Q: The target is a DUF1330 domain-containing protein from Noviherbaspirillum pedocola: MPNAYVVGKISVKDERKWVEYRNQVPATIAPWGGEVVFRGKKASDFAKENPYTDIVVIRFPSIEAAKAWEASPAYQSIIPLRQEAAEVMLTAYQA

The starting nanobody, numbered sequentially, is: QVQLQESGGGLVQAGGSLRLSCAASGSISSIGAMGWYRQAPGKQRELVAVIDGGVTYYADSVKGRFTISRDNAKNTVYLQMDSLRPEDTAVYYCNAVLPENLLTIYWGQGTQVTVSS

Predicted complex (target, then binder):
């Protein structure tokens, strides 16, 4: 069964709210088998400009698990905080 | 402050059924996601099923055979396990996340399920 990866591209607007949001994410992903596998800051753009400065990659056991996580009440409840904290492009990919 | 207690495990012949329960107790105003994991000897713990409100998820290996449900009045999640196979043999763990405390994941102690051929 192919893993799925949710990629978040992030530009922080409010650092304090971003820390508050980020600290809650692990408990929302874990029930669905999610695990953060990479976090990073942009170093260079090699082709076309990426306006986001930060990246997170979360691995799920399937695309269905990733979709269930995104739809879950626990994650949905922190989306308003996420929106105040940062501009986020959040995309699921299937391996 | 929150404790999870699994029950309903045991020995069953292939093709049989079991119903696992996981009751949450302690200082709880509400429960968010509740789920079941299993770990067979020599293998990594794997996700079996999760429920949070109206959202459910099942691992492919159990779809159509296992059903997760919950009784919110009792803060209890259930796993109905039908058409059991020897491959389902594992320790089954439940977990829960509380909406007011998204910094902590609570785990149960596990209950053994053994499916004989």

A: All structures and binding changes here are computed predictions, not observations.

Q: Would G53→L + Y57→S + I105→S strengthen the binder's grip?

A: No, the predicted grip is far weaker. In the starting binder, Y57 in CDR2 lies against target W32, E64 and A65 and hydrogen-bonds to S62, while I105 in CDR3 meets target A27 and A30. G53 grazes target P73. Two small serines probably sacrifice packing, but the mutant cannot be placed reliably.

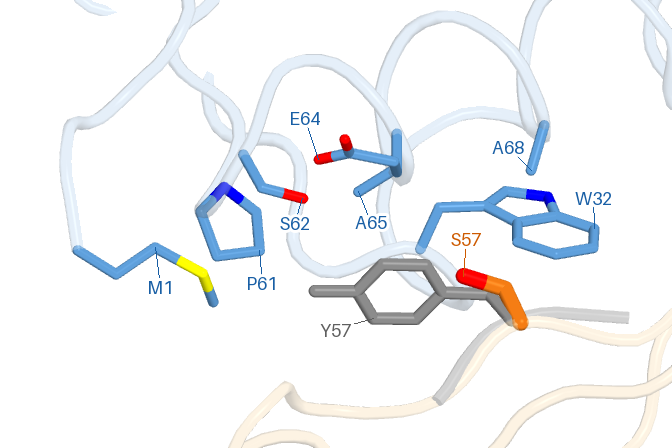
Y57→S overlaid on the baseline pose near target W32, S62 and E64, with the old side chain gray, the new orange and target residues blue. These views use one predicted model apiece and draw its polar contacts as dashes; the discussion ignores those that don't recur across predictions.

Q: Tell me what D52→F + V55→I does to affinity.

A: It sharply lowers predicted affinity, leaving no dependable pose. Binder D52 touches target W32 and P73 and hydrogen-bonds to the A74 backbone, a bond phenylalanine's side chain cannot make. Binder V55 sits against target W32, A68 and A71, where extra bulk might also hurt.

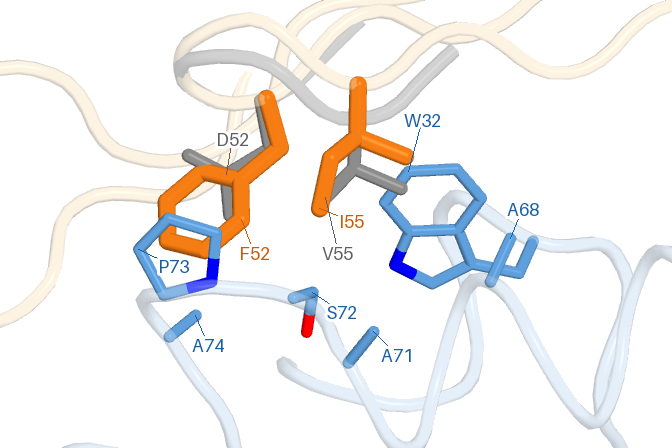
D52→F + V55→I overlaid on the baseline pose near target W32, A68 and A74.

Q: Is V97→I an improvement?

A: Yes, a predicted improvement, and it becomes the baseline. This CDR3 residue contacts target A27 and P31 both before and after, so the added carbon may simply fill that nonpolar patch better.

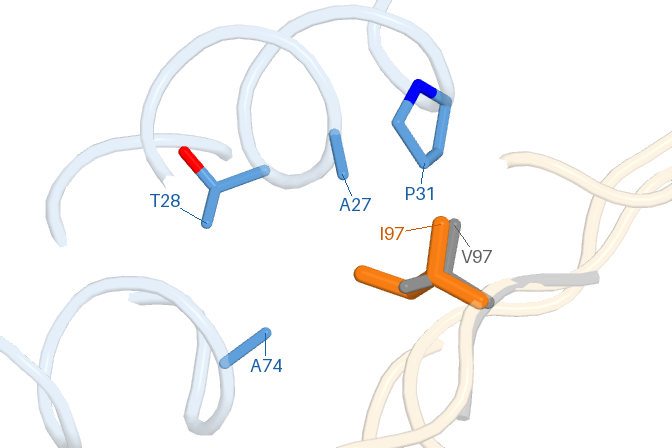
V97→I beside target A27 and P31.

Q: Is V50→M + Y57→E + L103→F better, worse or the same?

A: Far worse in the prediction, with no trustworthy pose. Binder V50 normally meets target P31 and W32, and L103 meets target N23 and Q24. Both grow, while glutamate at 57 might repel target E64; the effects cannot be separated.

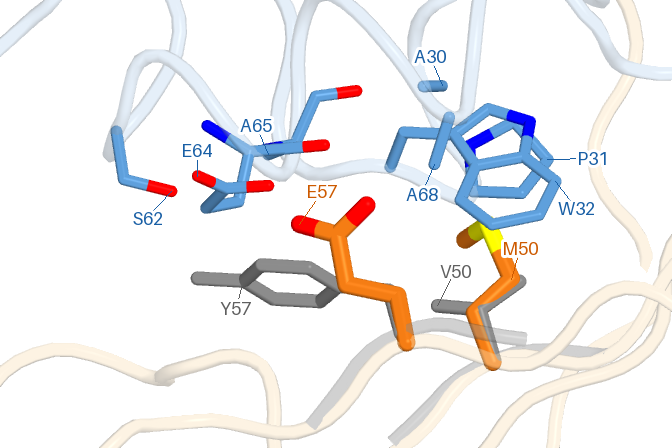
Y57→E + V50→M overlaid on the baseline pose near target P31, W32 and E64.

Q: How does L103→I + I105→A fare?

A: It is predicted to fare worse. Binder 103 now only brushes target N23, Q24 and A27, and 105 loses target A30 and scarcely reaches A27. Different branching and a shorter side chain seem to loosen CDR3's fit.

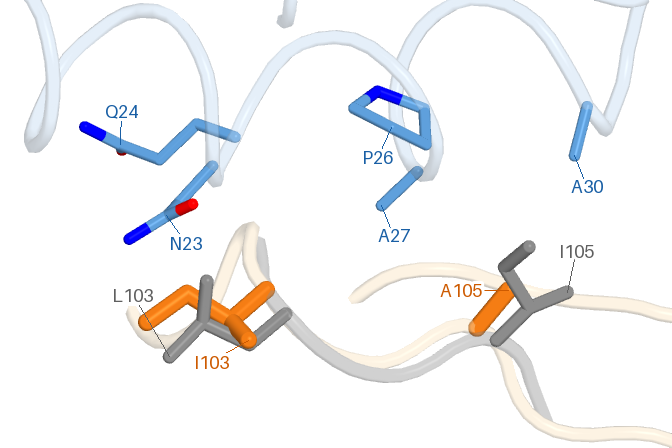
L103→I + I105→A beside target N23, Q24, A27 and A30.

Q: Tag I51→V + Y57→K as better, worse or a tie.

A: Worse, by a large computed margin, and the pose is uncertain. Binder I51 hardly touches target W32, so losing the well-packed tyrosine for a flexible, charged lysine is the likelier cause.

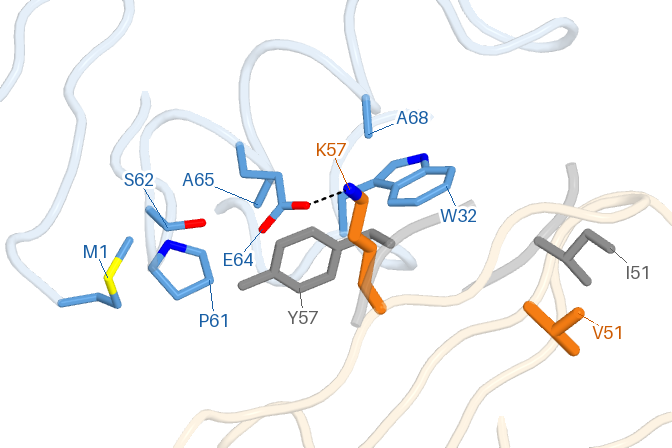
Y57→K + I51→V near target W32, S62 and E64.

Q: Would I97→V + L103→I tighten binding?

A: No, predicted binding weakens. Valine keeps target A27 and P31 but undoes the earlier gain, and isoleucine at 103 again makes only glancing contact, here with target N23 and A27.

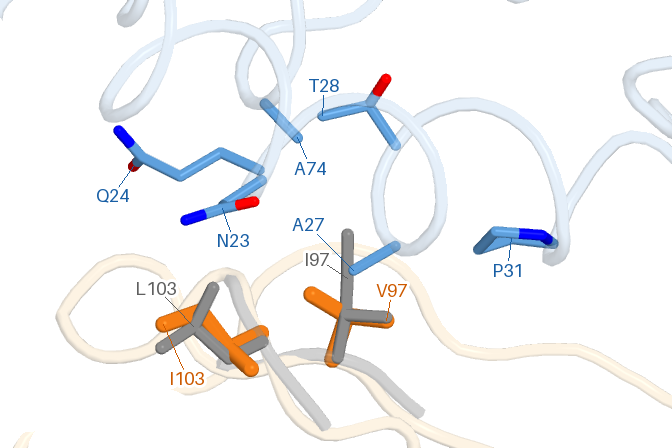
I97→V + L103→I beside target N23, A27 and P31.

Q: What does P99→A + L103→H + I105→V do to affinity?

A: It raises predicted affinity, and all three changes join the baseline. Histidine keeps target N23 and Q24, whose polar amides may suit it better than leucine. Binder V105 retains target A27 but not A30, while L102 gains target A74. Position 99 has no steady contact either way, and no single change can take the credit.

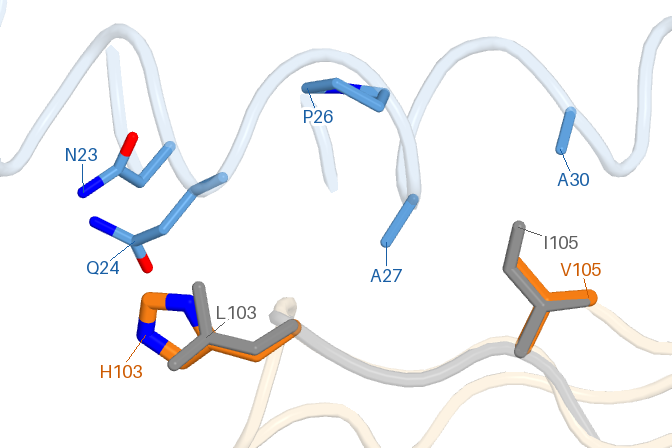
L103→H + I105→V beside target N23, Q24 and A27.

Q: Does V50→F + V55→I + I97→E improve binding?

A: No, it is a large predicted regression with no reliable pose. Glutamate would put charge against nonpolar target A27 and P31, and the two enlarged CDR2 residues could crowd target W32.

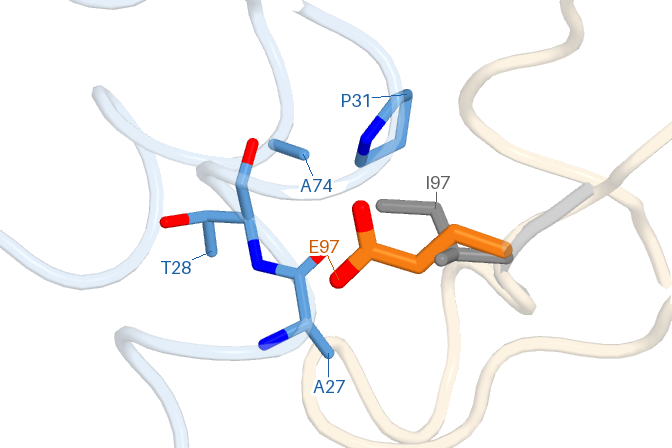
I97→E overlaid on the baseline pose near target A27 and P31.

Q: Is T56→D better, worse or the same as the baseline?

A: Much worse, as modelled, and its placement is unresolved. Binder T56 in CDR2 only skims target W32 and A68, so the contacts do not explain so large a loss.

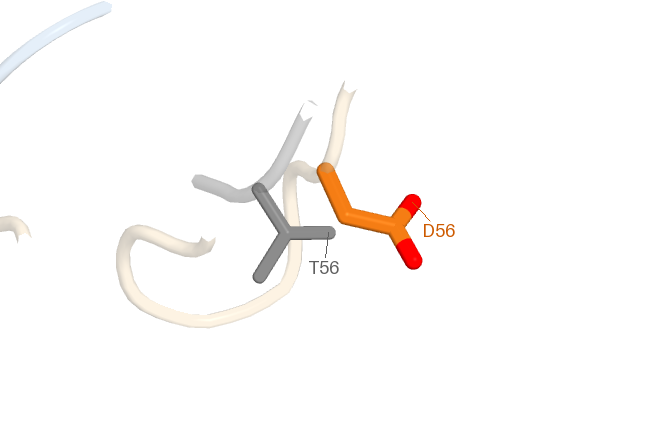
T56→D, with no target residue close enough to draw.

Q: How does I97→V + H103→T compare?

A: It fares worse in the prediction. Valine still meets target A27 and P31, but threonine gives up target N23 and Q24 and just grazes A27. Like isoleucine, it branches near the backbone, which may suit position 103 poorly.

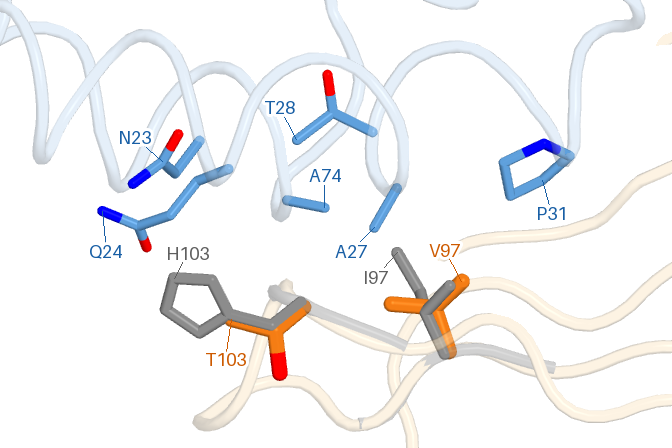
I97→V + H103→T beside target N23, Q24, A27 and P31.

Q: Better, worse or a tie for V50→L?

A: Far worse by prediction, with no credible pose. Binder V50 rests against target P31 and W32. Leucine is also nonpolar, which suggests a tight limit on size or shape.

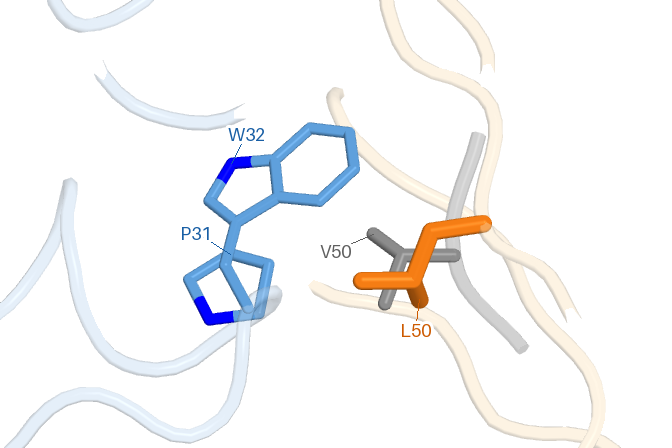
V50→L beside target P31 and W32.

Q: Would D52→H strengthen the grip?

A: No, the modelled grip weakens greatly and the pose becomes uncertain. The aspartate fits against target W32, S72 and P73 and bonds to the A74 backbone. A bulkier ring probably cannot reproduce that geometry.

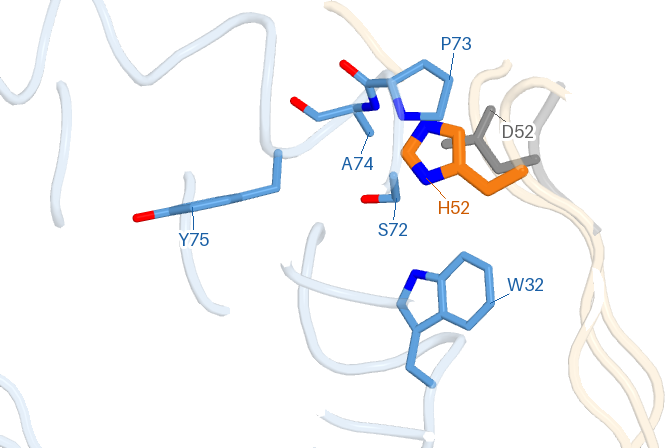
D52→H overlaid on the baseline pose near target W32, P73 and A74.

Q: Tell me how I97→V + H103→L + V105→A affects affinity.

A: Predicted affinity falls steeply. Binder 97 barely reaches target A27 and P31, 103 keeps only target N23, and 105 loses steady contact. Hydrogen bonds from binder Y37 to the target G33 backbone and from binder Y57 to target S62 also vanish, suggesting that a trimmed CDR3 unsettles the wider interface.

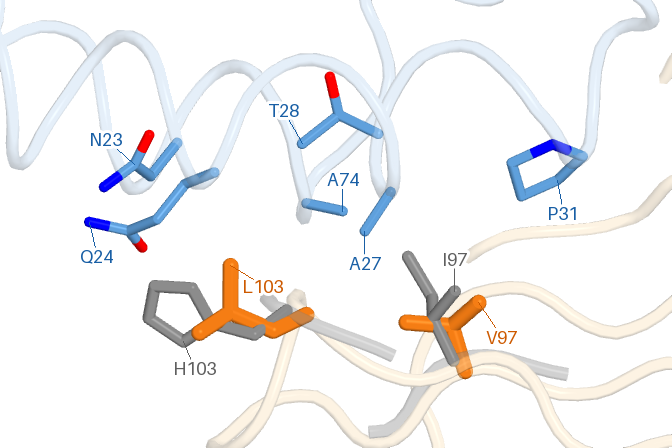
H103→L + I97→V beside target N23, Q24, A27 and P31.

Q: Does V105→Y represent an improvement?

A: No, a major computed regression. Contact moves from target A27 to A30, perhaps because the ring is too large to sit where valine does.

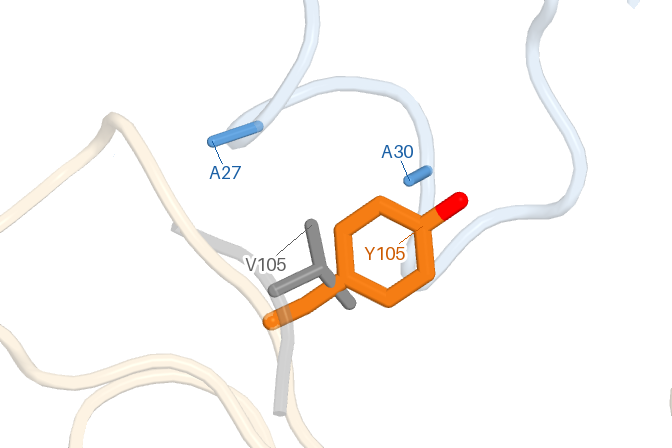
V105→Y beside target A27 and A30.

Q: Is Y57→L + N95→L better, worse or the same?

A: Better, as predicted, and this is the new baseline. Binder L57 keeps target W32, E64 and A65, though the S62 hydrogen bond goes. In CDR3, N95 only brushes target A30 and P31, whereas L95 settles against P31, as does the binder's framework Y37. Better nonpolar cover of that proline is a plausible reason, but neither change is tested alone.

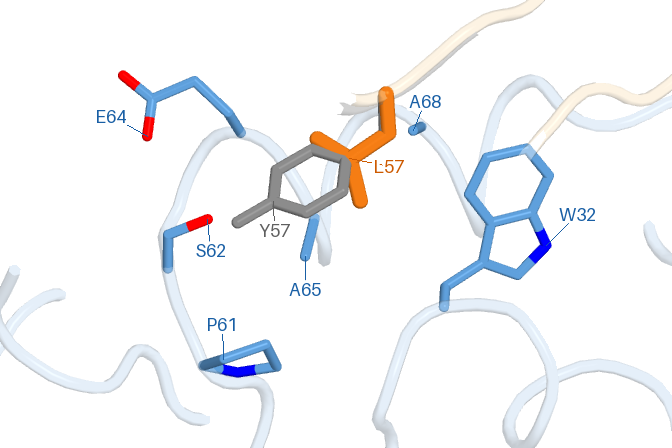
Y57→L beside target W32, S62, E64 and A65.

Q: How does V55→Q + L57→I + L102→H fare?

A: It is expected to fare far worse. Binder 55 loses target A71, 57 adds target A68, and 102 shifts from target Q24 to T28 and A74. Some contacts appear elsewhere, including a hydrogen bond from binder D60 to the target M1 backbone. But binder Y37 loses both its packing and its hydrogen bond to target P31, which may outweigh them.

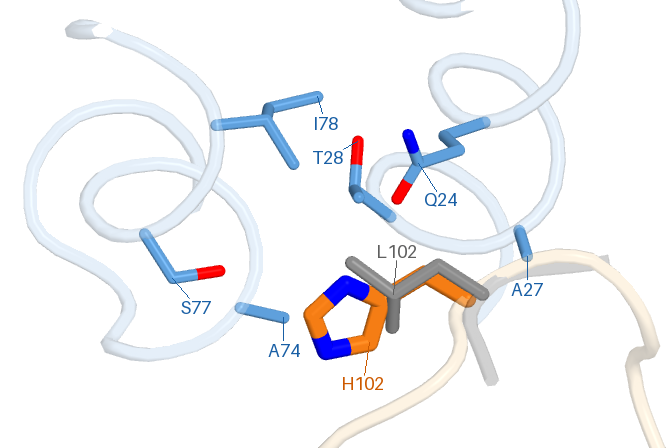
L102→H near target Q24, T28 and A74.

Q: Which tag fits D52→G + H103→P: better, worse or tie?

A: Worse, by a wide predicted margin, without a convincing pose. Glycine removes the side chain that bonds to target A74, while proline replaces the histidine touching target N23 and may distort CDR3.

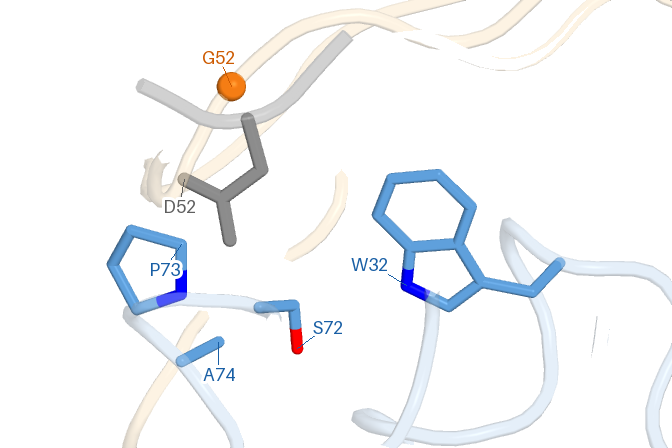
D52→G overlaid on the baseline pose near target W32, P73 and A74.

Q: Would L57→Y + L95→N + I97→V strengthen binding?

A: No, predicted binding is much weaker. Tyrosine regains its bond to target S62 and valine keeps target A27 and P31, but binder 95 and Y37 no longer fit snugly against that proline. The restored bond apparently cannot compensate.

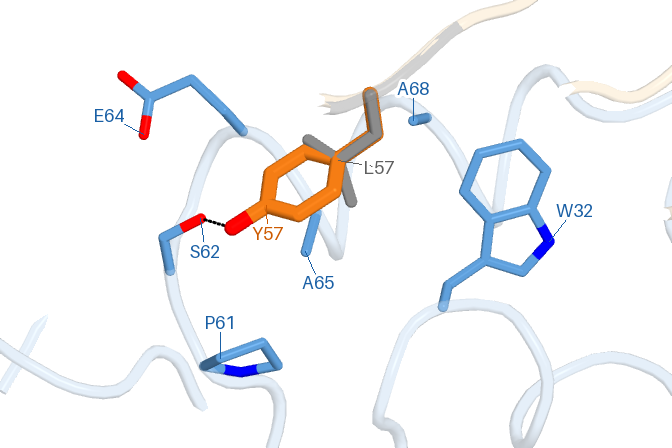
L57→Y beside target W32, S62 and E64.

Q: Which design is best overall?

A: The mutant carrying Y57→L + N95→L + V97→I + P99→A + L103→H + I105→V. It has a confidently modelled interface and is predicted to bind far better than the start: QVQLQESGGGLVQAGGSLRLSCAASGSISSIGAMGWYRQAPGKQRELVAVIDGGVTLYADSVKGRFTISRDNAKNTVYLQMDSLRPEDTAVYYCLAILAENLHTVYWGQGTQVTVSS

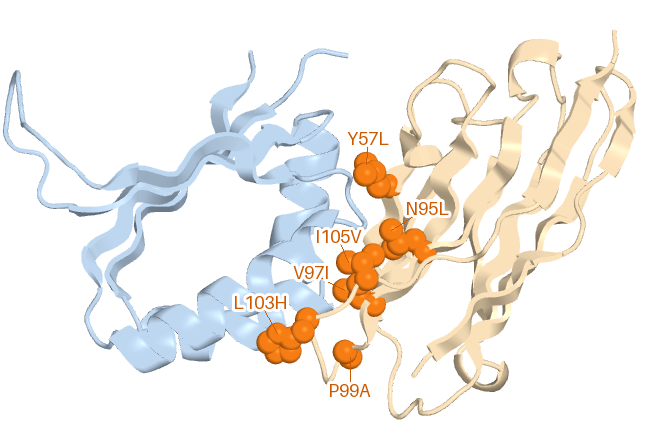
The final complex, with the target pale blue, the binder pale orange and side chains that differ from the start as orange spheres.

Q: What does this target want from a binder?

A: The predictions favor close nonpolar packing around target P31 and W32. Binder A33, V50, L95 and I97 surround the proline, and L47, V50, V55 and L57 meet the tryptophan. Two polar binder residues hold the target backbone: Y37 at A30, P31 and G33, and D52 at A74. Along the target helix bearing N23, Q24 and A27, the favored binder combination is L102, H103 and V105.

They disfavor replacing binder D52, enlarging V50, or putting aspartate at 56 or tyrosine at 105. Less certainly, since these changes come in combinations, they argue against charge at 57 or 97, isoleucine or threonine at 103, and very small residues at 105. The hydrogen bond to target S62 appears dispensable when the packing is good.